Student: The target is a glyoxalase/fosfomycin resistance/dioxygenase domain-containing protein, and its site spans several strands with neighbouring helices and loops.

The target sequence is: MFRISAIPFNKLMYLYMGTSNFDTDFHYYKFVLGGKLHWAFDRFGAKVAAFEIGEGPLLLIADHLTPPTCMPIYEVSDLDGKTRELRNRGWKEEKGPIEIPNGPCYIFKDSSGNCFGIFENIRPAVAEESYKDEKNKYRFQD

The starting minibinder, of 64 residues, is: MEEYEAENENGDRVIVRAYPVLHNPDYYFVLIVLEKDGSFPMGYATVKKKETTLESIAQKFLSQ

Here is the predicted structure of the unmutated complex.
Amino acid sequence: MFRISAIPFNKLMYLYMGTSNFDTDFHYYKFVLGGKLHWAFDRFGAKVAAFEIGEGPLLLIADHLTPPTCMPIYEVSDLDGKTRELRNRGWKEEKGPIEIPNGPCYIFKDSSGNCFGIFENIRPAVAEESYKDEKNKYRFQD
Amino acid sequence: MEEYEAENENGDRVIVRAYPVLHNPDYYFVLIVLEKDGSFPMGYATVKKKETTLESIAQKFLSQ
Repeated sequence: MFRISAIPFNKLMYLYMGTSNFDTDFHYYKFVLGGKLHWAFDRFGAKVAAFEIGEGPLLLIADHLTPPTCMPIYEVSDLDGKTRELRNRGWKEEKGPIEIPNGPCYIFKDSSGNCFGIFENIRPAVAEESYKDEKNKYRFQD
Repeated sequence: MEEYEAENENGDRVIVRAYPVLHNPDYYFVLIVLEKDGSFPMGYATVKKKETTLESIAQKFLSQ
């Protein structure tokens, strides 16, 4: 699409939020707001849970981010090309590449200190598929 | 994707799924599904291929 080069991102996939008390915030999004849990991680790293609370991106709560924080995470095609394009436009990467379940990710920071993530989705729905796997007997039942 | 499944004498089970890391061929991205009572059963990590086997990851989880 001829406008894609002026708008380099494909889709806003996640809003990545910090929590200072994962269990309390998990209860809030799951039971008070009635959000639909897509997946959760609790082993060998930060606790992270992904909720559908409306149309649009999933809302992720994570205990390794200092609240308050809200970091948009966008999917892109050709991550290496997009990062070069953004650098040429003056955008500065903060961190990367890091690996998230879906694929490689870079974090960018604007001049005001707001962080954004961009990632290439080389493993679509891997967390969702593994969470719903029949062998995962201890997943939350909705 | 590579996969390894193991079980200990207590009946705890683990599945380790390993995926290539696009920017670094020396690493796996591993997704771990752990079948144990009373917890969220997934984790992930990025690990070095030369220092790690899927079996060694599984045994670490099963020994916890």

Tutor: The structures and outcomes we discuss are computed predictions, plausible but untested by experiment. Replacements are always in the binder, and each mutant is compared with the parent, the best design so far.

Student: What does Y19W/H23K/S39E/M42F do?

Tutor: It is predicted to bind more weakly. The parent's Met42 lies against target Phe41, Ser130 and Tyr131, while its backbone pairs with target Asp42 and Arg43. A rigid ring may fit poorly there, but the mutant has four replacements and cannot be placed reliably.

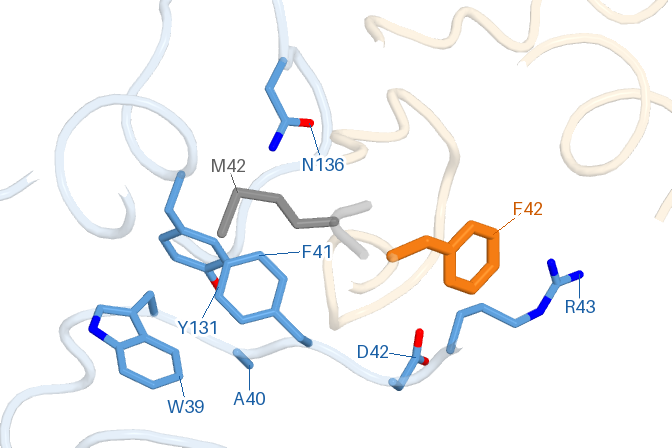
M42F is shown with the old side chain gray, the new one orange, and target residues including Phe41 and Tyr131 blue. In every panel, a dashed line is a polar contact in that particular model; only those that persist from model to model count as bonds in the text.

Student: And Y19Q/F29D/G38I/Y44F?

Tutor: A large predicted loss, with no dependable binding geometry. Binder Phe29 normally covers target Glu99, Ile100, Pro101 and Arg123. Aspartate would remove that ring and bring negative charge near the glutamate, which may contribute.

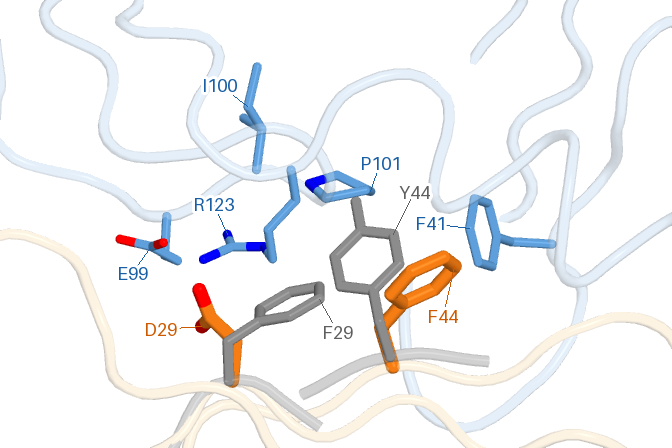
Y44F and F29D are overlaid on the parent's pose near target Phe41, Glu99 and Pro101.

Student: How about I15L/R17I/V21A/L34A?

Tutor: This is predicted to be strongly deleterious, and its placement is uncertain. The parent's Arg17 forms a salt bridge with target Asp133 and a hydrogen bond to target Ser130. Isoleucine's side chain can make neither.

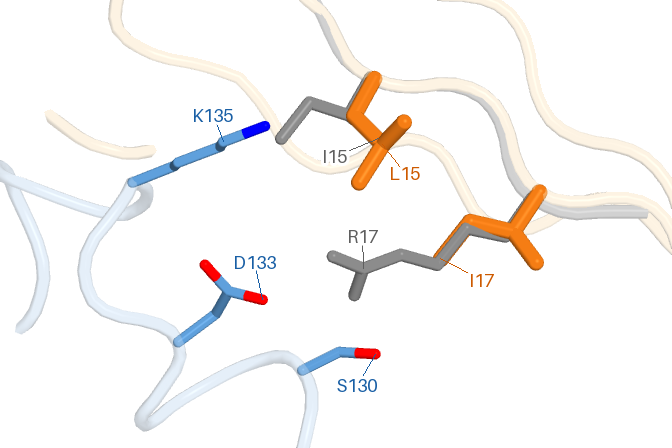
R17I and I15L are overlaid on the parent's pose beside target Ser130, Asp133 and Lys135.

Student: What happens with H23Y/V33N/E35D/Y44K?

Tutor: It is predicted to bind much more weakly, without a clear pose. Binder Tyr44 rests on target Phe41 and Pro101, a nonpolar patch that may disfavor lysine. The binder's contacts with target Asn136 through Tyr138 could also suffer.

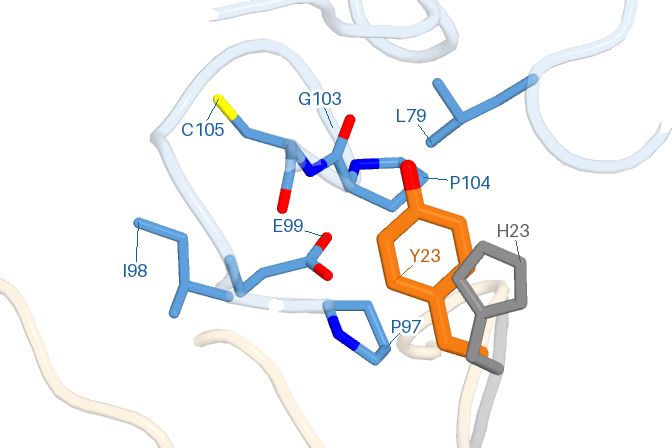
H23Y is overlaid on the parent's pose near target Leu79, Pro97 and Pro104.

Student: What about L22K alone?

Tutor: It is predicted to be neutral, so the parent stays. In this binder loop, lysine keeps leucine's contact with target Pro104 and adds a salt bridge to target Glu120. Binder His23 gains a hydrogen bond to target Asp80, but binder Pro20 loses its backbone bond to target Arg123, perhaps cancelling the benefit.

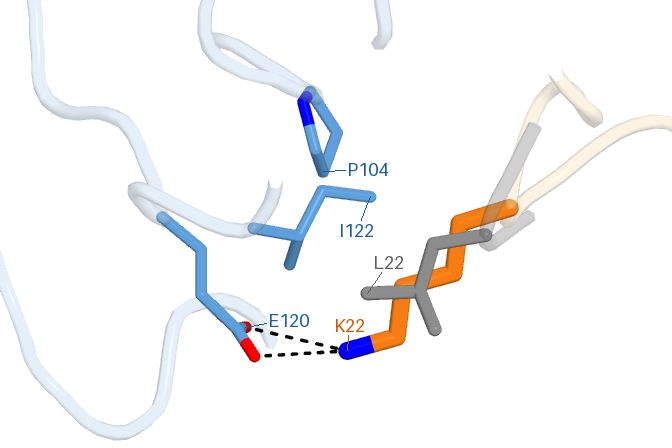
L22K appears with target Pro104, Glu120 and Ile122.

Student: And K36F/D37I?

Tutor: The predicted loss is large. Binder Lys36 only grazes target Tyr138, but binder Asp37 hydrogen-bonds to it. Making both polar residues greasy may upset this turn, though the mutant's position is unresolved.

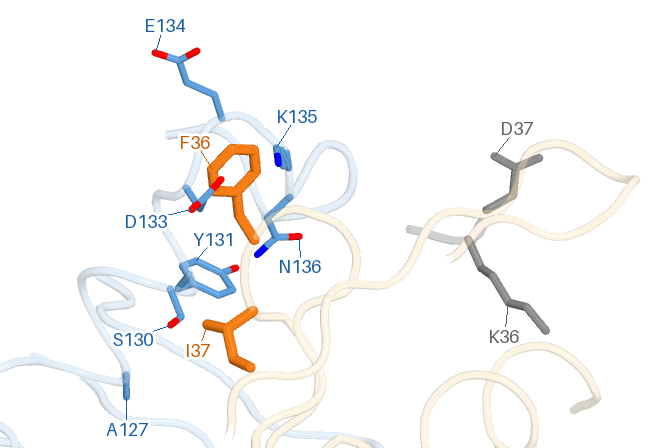
D37I and K36F are overlaid on the parent's pose with target Tyr131, Lys135 and Asn136.

Student: How does Y19R/F61Y fare?

Tutor: It is predicted to bind far more weakly, with no trustworthy placement. The parent's Tyr19 lies against target Arg123 and Val126, so another arginine might be repelled. F61Y also adds a hydroxyl to a ring that meets target Phe44.

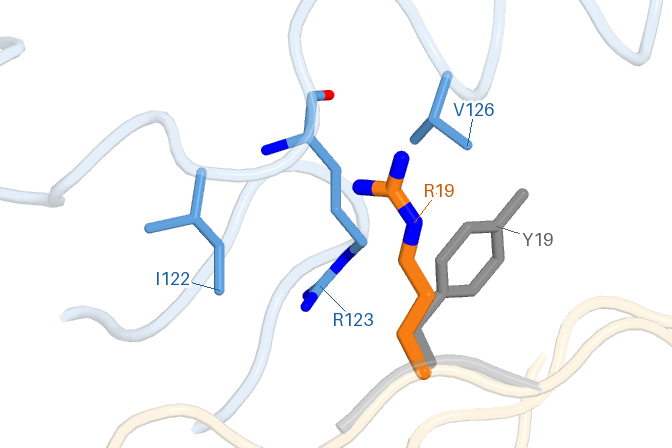
Y19R is overlaid on the parent's pose beside target Ile122, Arg123 and Val126.

Student: What does H23Y/P41S/Y44F/F61A do?

Tutor: It is predicted to bind more tightly and becomes the parent. Where binder His23 touches target Pro97 and Pro104, tyrosine contacts target Leu79, Asp80 and Pro104, hydrogen-bonding to the target's Glu120 and Asp80 backbone. P41S trades target Asn136 and Tyr138 for Arg43. Binder Phe44 keeps tyrosine's contacts, and binder Ala61 still meets target Phe44. Tyrosine's longer reach may help, but no replacement is isolated, and H23Y and Y44F each appear in an earlier losing mutant.

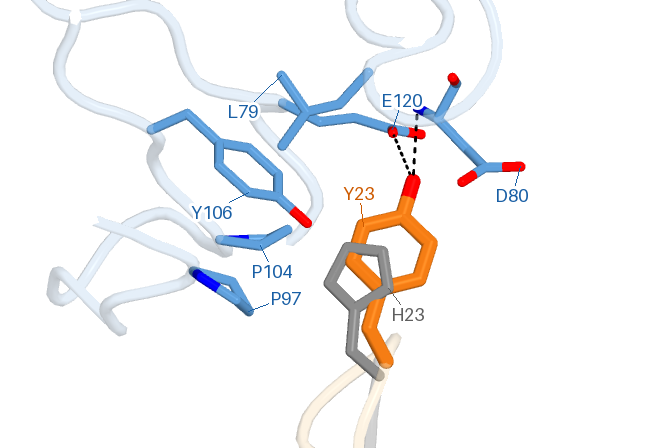
H23Y appears with target Leu79, Asp80, Pro104 and Glu120.

Student: And R17L/L31R/G43S/F44Y?

Tutor: A large predicted loss, leaving the pose in doubt. Binder Leu31 sits against target Phe41, Val126 and Ser130, where burying arginine is probably costly. R17L also removes a hydrogen-bond partner for target Ser130.

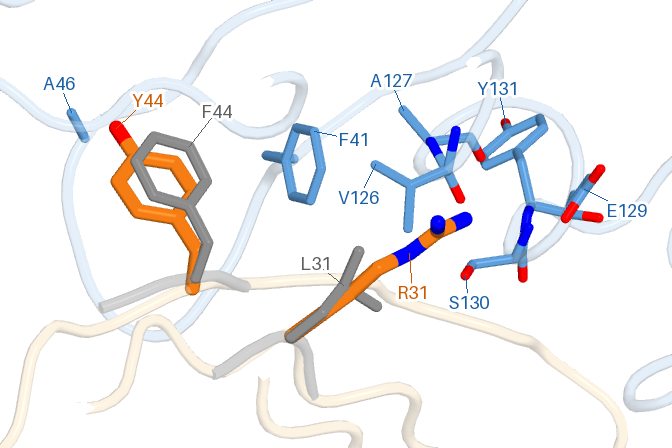
F44Y and L31R are overlaid on the parent's pose near target Phe41, Val126 and Ser130.

Student: What about G43F/A61W?

Tutor: The pair is predicted to be highly deleterious. Binder Gly43 lightly brushes target Phe41, Arg43 and Phe44, whereas phenylalanine leans on target Asp42. Tryptophan loses alanine's contact with target Phe44, and binder Leu31 and Ile32 lose packing too, suggesting that the bulk shifts the sheet.

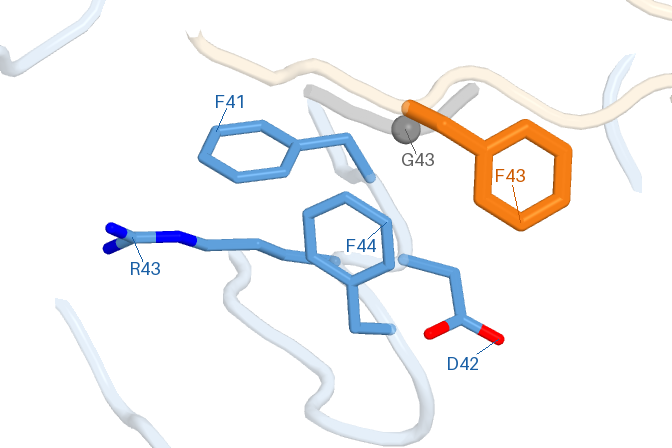
G43F appears beside target Phe41, Asp42, Arg43 and Phe44.

Student: And L31Y/L34F?

Tutor: This mutant is predicted to bind much more weakly and has no reliable pose. The parent's Leu31 fits against target Phe41, Val126 and Ser130, and its Leu34 against target Arg43 and Phe44. There may be too little room for rings.

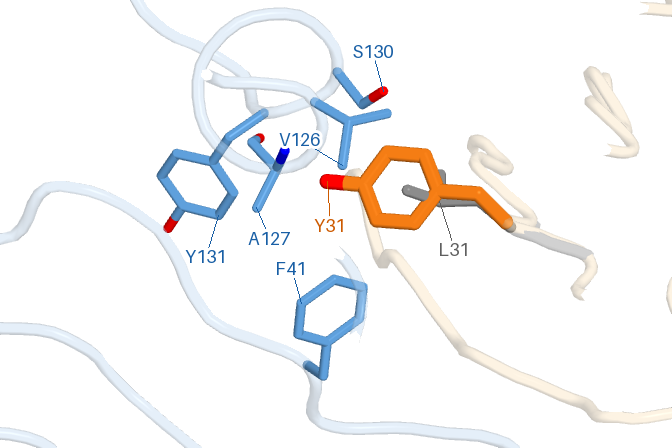
L31Y is overlaid on the parent's pose near target Phe41, Val126 and Ser130.

Student: What does L31I do?

Tutor: It gives a predicted gain and is carried forward. Isoleucine keeps target Phe41 and Val126 but leaves Ser130. Binder Arg17 also loses its bond to that serine, and binder Phe44 leaves target Pro101, so the contacts don't explain the gain. Isoleucine's preference for strands might.

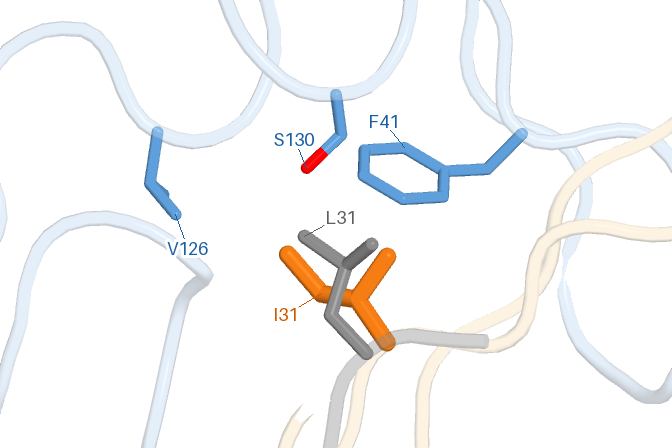
L31I appears with target Phe41, Val126 and Ser130.

Student: How about L22Y/Y23K/G38L/M42I?

Tutor: A large predicted loss. Binder Lys23 forms a salt bridge with target Asp80 but gives up target Leu79 and Pro104, which binder Tyr22 covers. M42I preserves the backbone pairing yet loses target Ser130, while binder Ile31 leaves target Phe41. Poorer central packing may outweigh the new polar contacts.

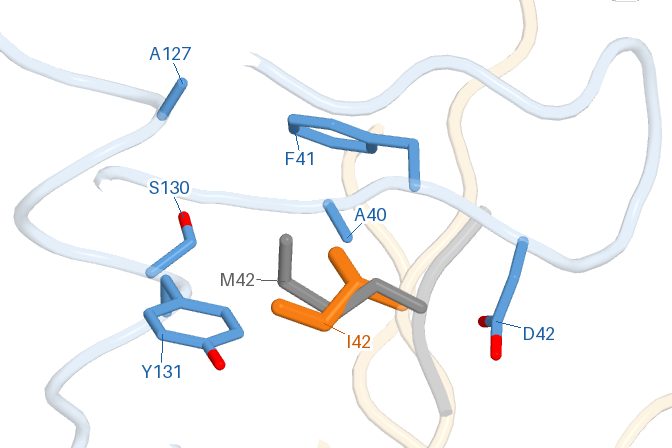
M42I appears with target Phe41, Ser130 and Tyr131.

Student: And L22K/A45K?

Tutor: This is predicted to be beneficial, making it the new parent. Binder Lys22 keeps target Pro104 and exchanges contact with target Ile122 for a salt bridge to Glu120. Binder Lys45 just brushes target Phe44, where alanine has no steady contact, and binder Glu35 gains a hydrogen bond to the backbone of target Tyr138. Since L22K alone is predicted to be neutral in the starting design, the salt bridge may not suffice; A45K or the changed parent may matter.

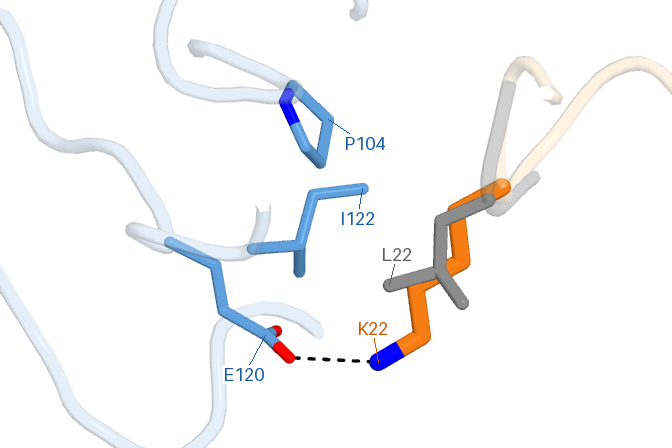
L22K is shown beside target Pro104, Glu120 and Ile122.

Student: What happens with I31L/I32V/S41R/T46V?

Tutor: It is predicted to bind far more weakly, with its placement unsettled. It undoes L31I, shortens binder Ile32 where it meets target Phe44, and puts arginine beside target Arg43. Any of these could contribute.

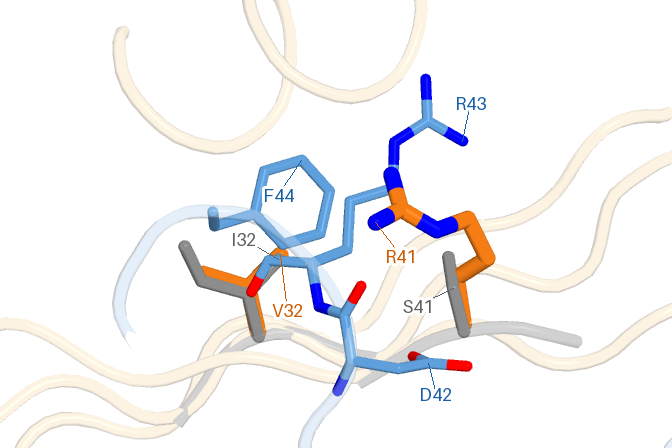
S41R and I32V are overlaid on the parent's pose near target Asp42, Arg43 and Phe44.

Student: And Y23Q/L34A/F40L/G43K?

Tutor: These are predicted to be strongly deleterious together. Binder Gln23 retains the hydrogen bond to target Asp80 but loses the ring's packing on target Pro97 and Pro104. Binder Lys43 meets target Phe44, while binder positions 32 and 34 lose it. Binder Leu40 keeps phenylalanine's partners, so the lost packing elsewhere seems the likelier cause.

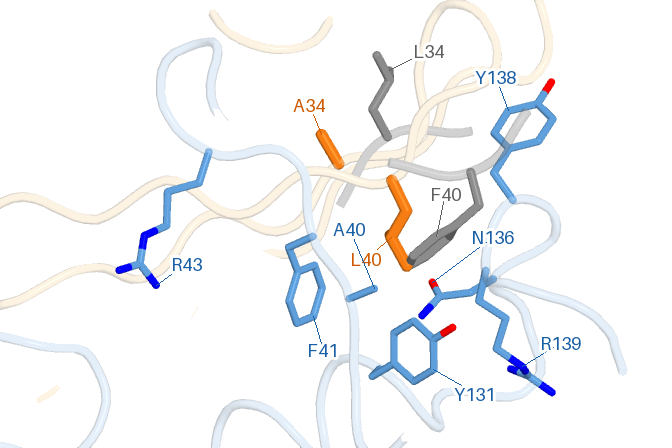
F40L and L34A appear with target Phe41, Arg43, Tyr131 and Tyr138.

Student: What about E35D/S39E?

Tutor: A predicted loss. Binder Glu35 hydrogen-bonds to the backbone of target Lys137 and Tyr138. Aspartate, perhaps too short for that, forms a salt bridge with target Arg139 instead. Binder Ser39 grazes target Tyr138, and its replacement finds no lasting partner.

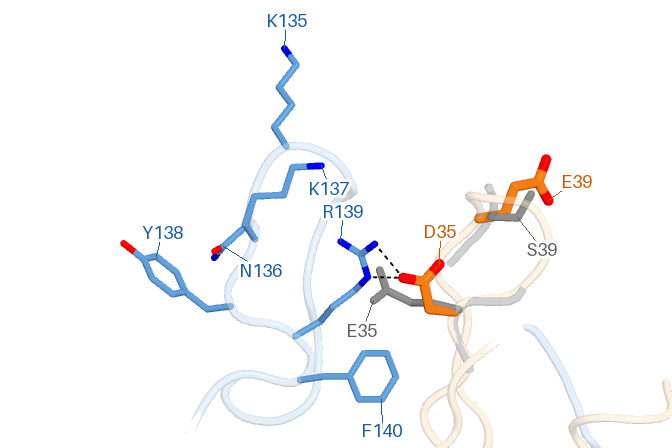
E35D and S39E appear with target Lys137, Tyr138 and Arg139.

Student: And Y19Q/V21K/Y23M/M42T?

Tutor: It is predicted to bind much more weakly, with no convincing pose. The binder gives up rings that meet target Val126 and Pro104, plus methionine's reach toward target Phe41 and Tyr131, probably thinning several patches at once.

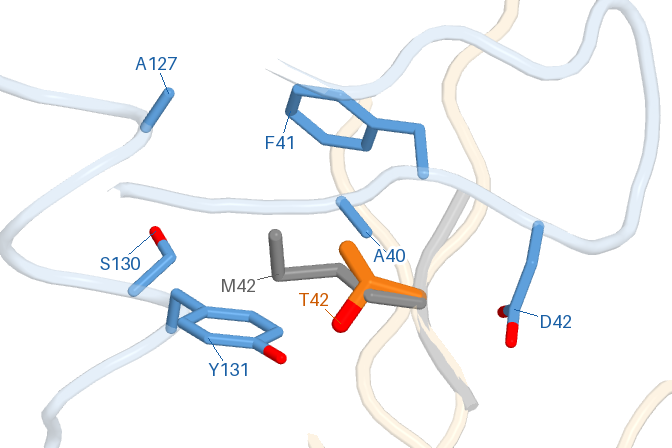
M42T is overlaid on the parent's pose near target Phe41, Ser130 and Tyr131.

Student: Which design comes out best?

Tutor: The one carrying L22K/H23Y/L31I/P41S/Y44F/A45K/F61A. It is predicted to bind far more tightly than the start, with a confidently modelled interface.

Its sequence is: MEEYEAENENGDRVIVRAYPVKYNPDYYFVIIVLEKDGSFSMGFKTVKKKETTLESIAQKALSQ

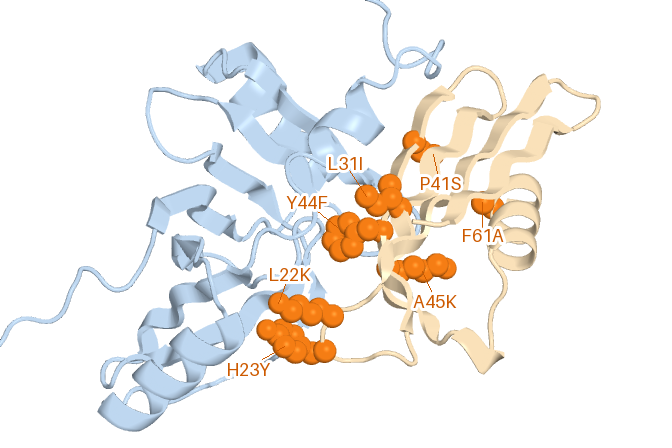
The final complex shows the target in pale blue and the binder in pale orange, with changed side chains as orange spheres.

Student: What does this target want from a binder?

Tutor: The predictions favor a strand that pairs with target Asp42 and Arg43, surrounded by closely fitted nonpolar side chains. Binder Met42, Ile31 and Phe44 gather around target Phe41, while binder Ile32, Leu34 and Ala61 meet target Phe44. Rings at binder positions 19, 29 and 40 cover target Val126, Pro101 and Tyr131 respectively, and binder Tyr23 combines packing on prolines with a hydrogen bond to target Asp80. Around these, long polar side chains seem to suit: binder Arg17 for target Asp133, binder Glu35 for the target's loop backbone and, less certainly, binder Lys22 for target Glu120.

The predictions disfavor charge at binder positions 29, 31 and 44, rings at 31 and 34, anything larger than glycine at 43, and replacing binder Tyr19 or Met42. Those warnings come from combined replacements, so each is tentative.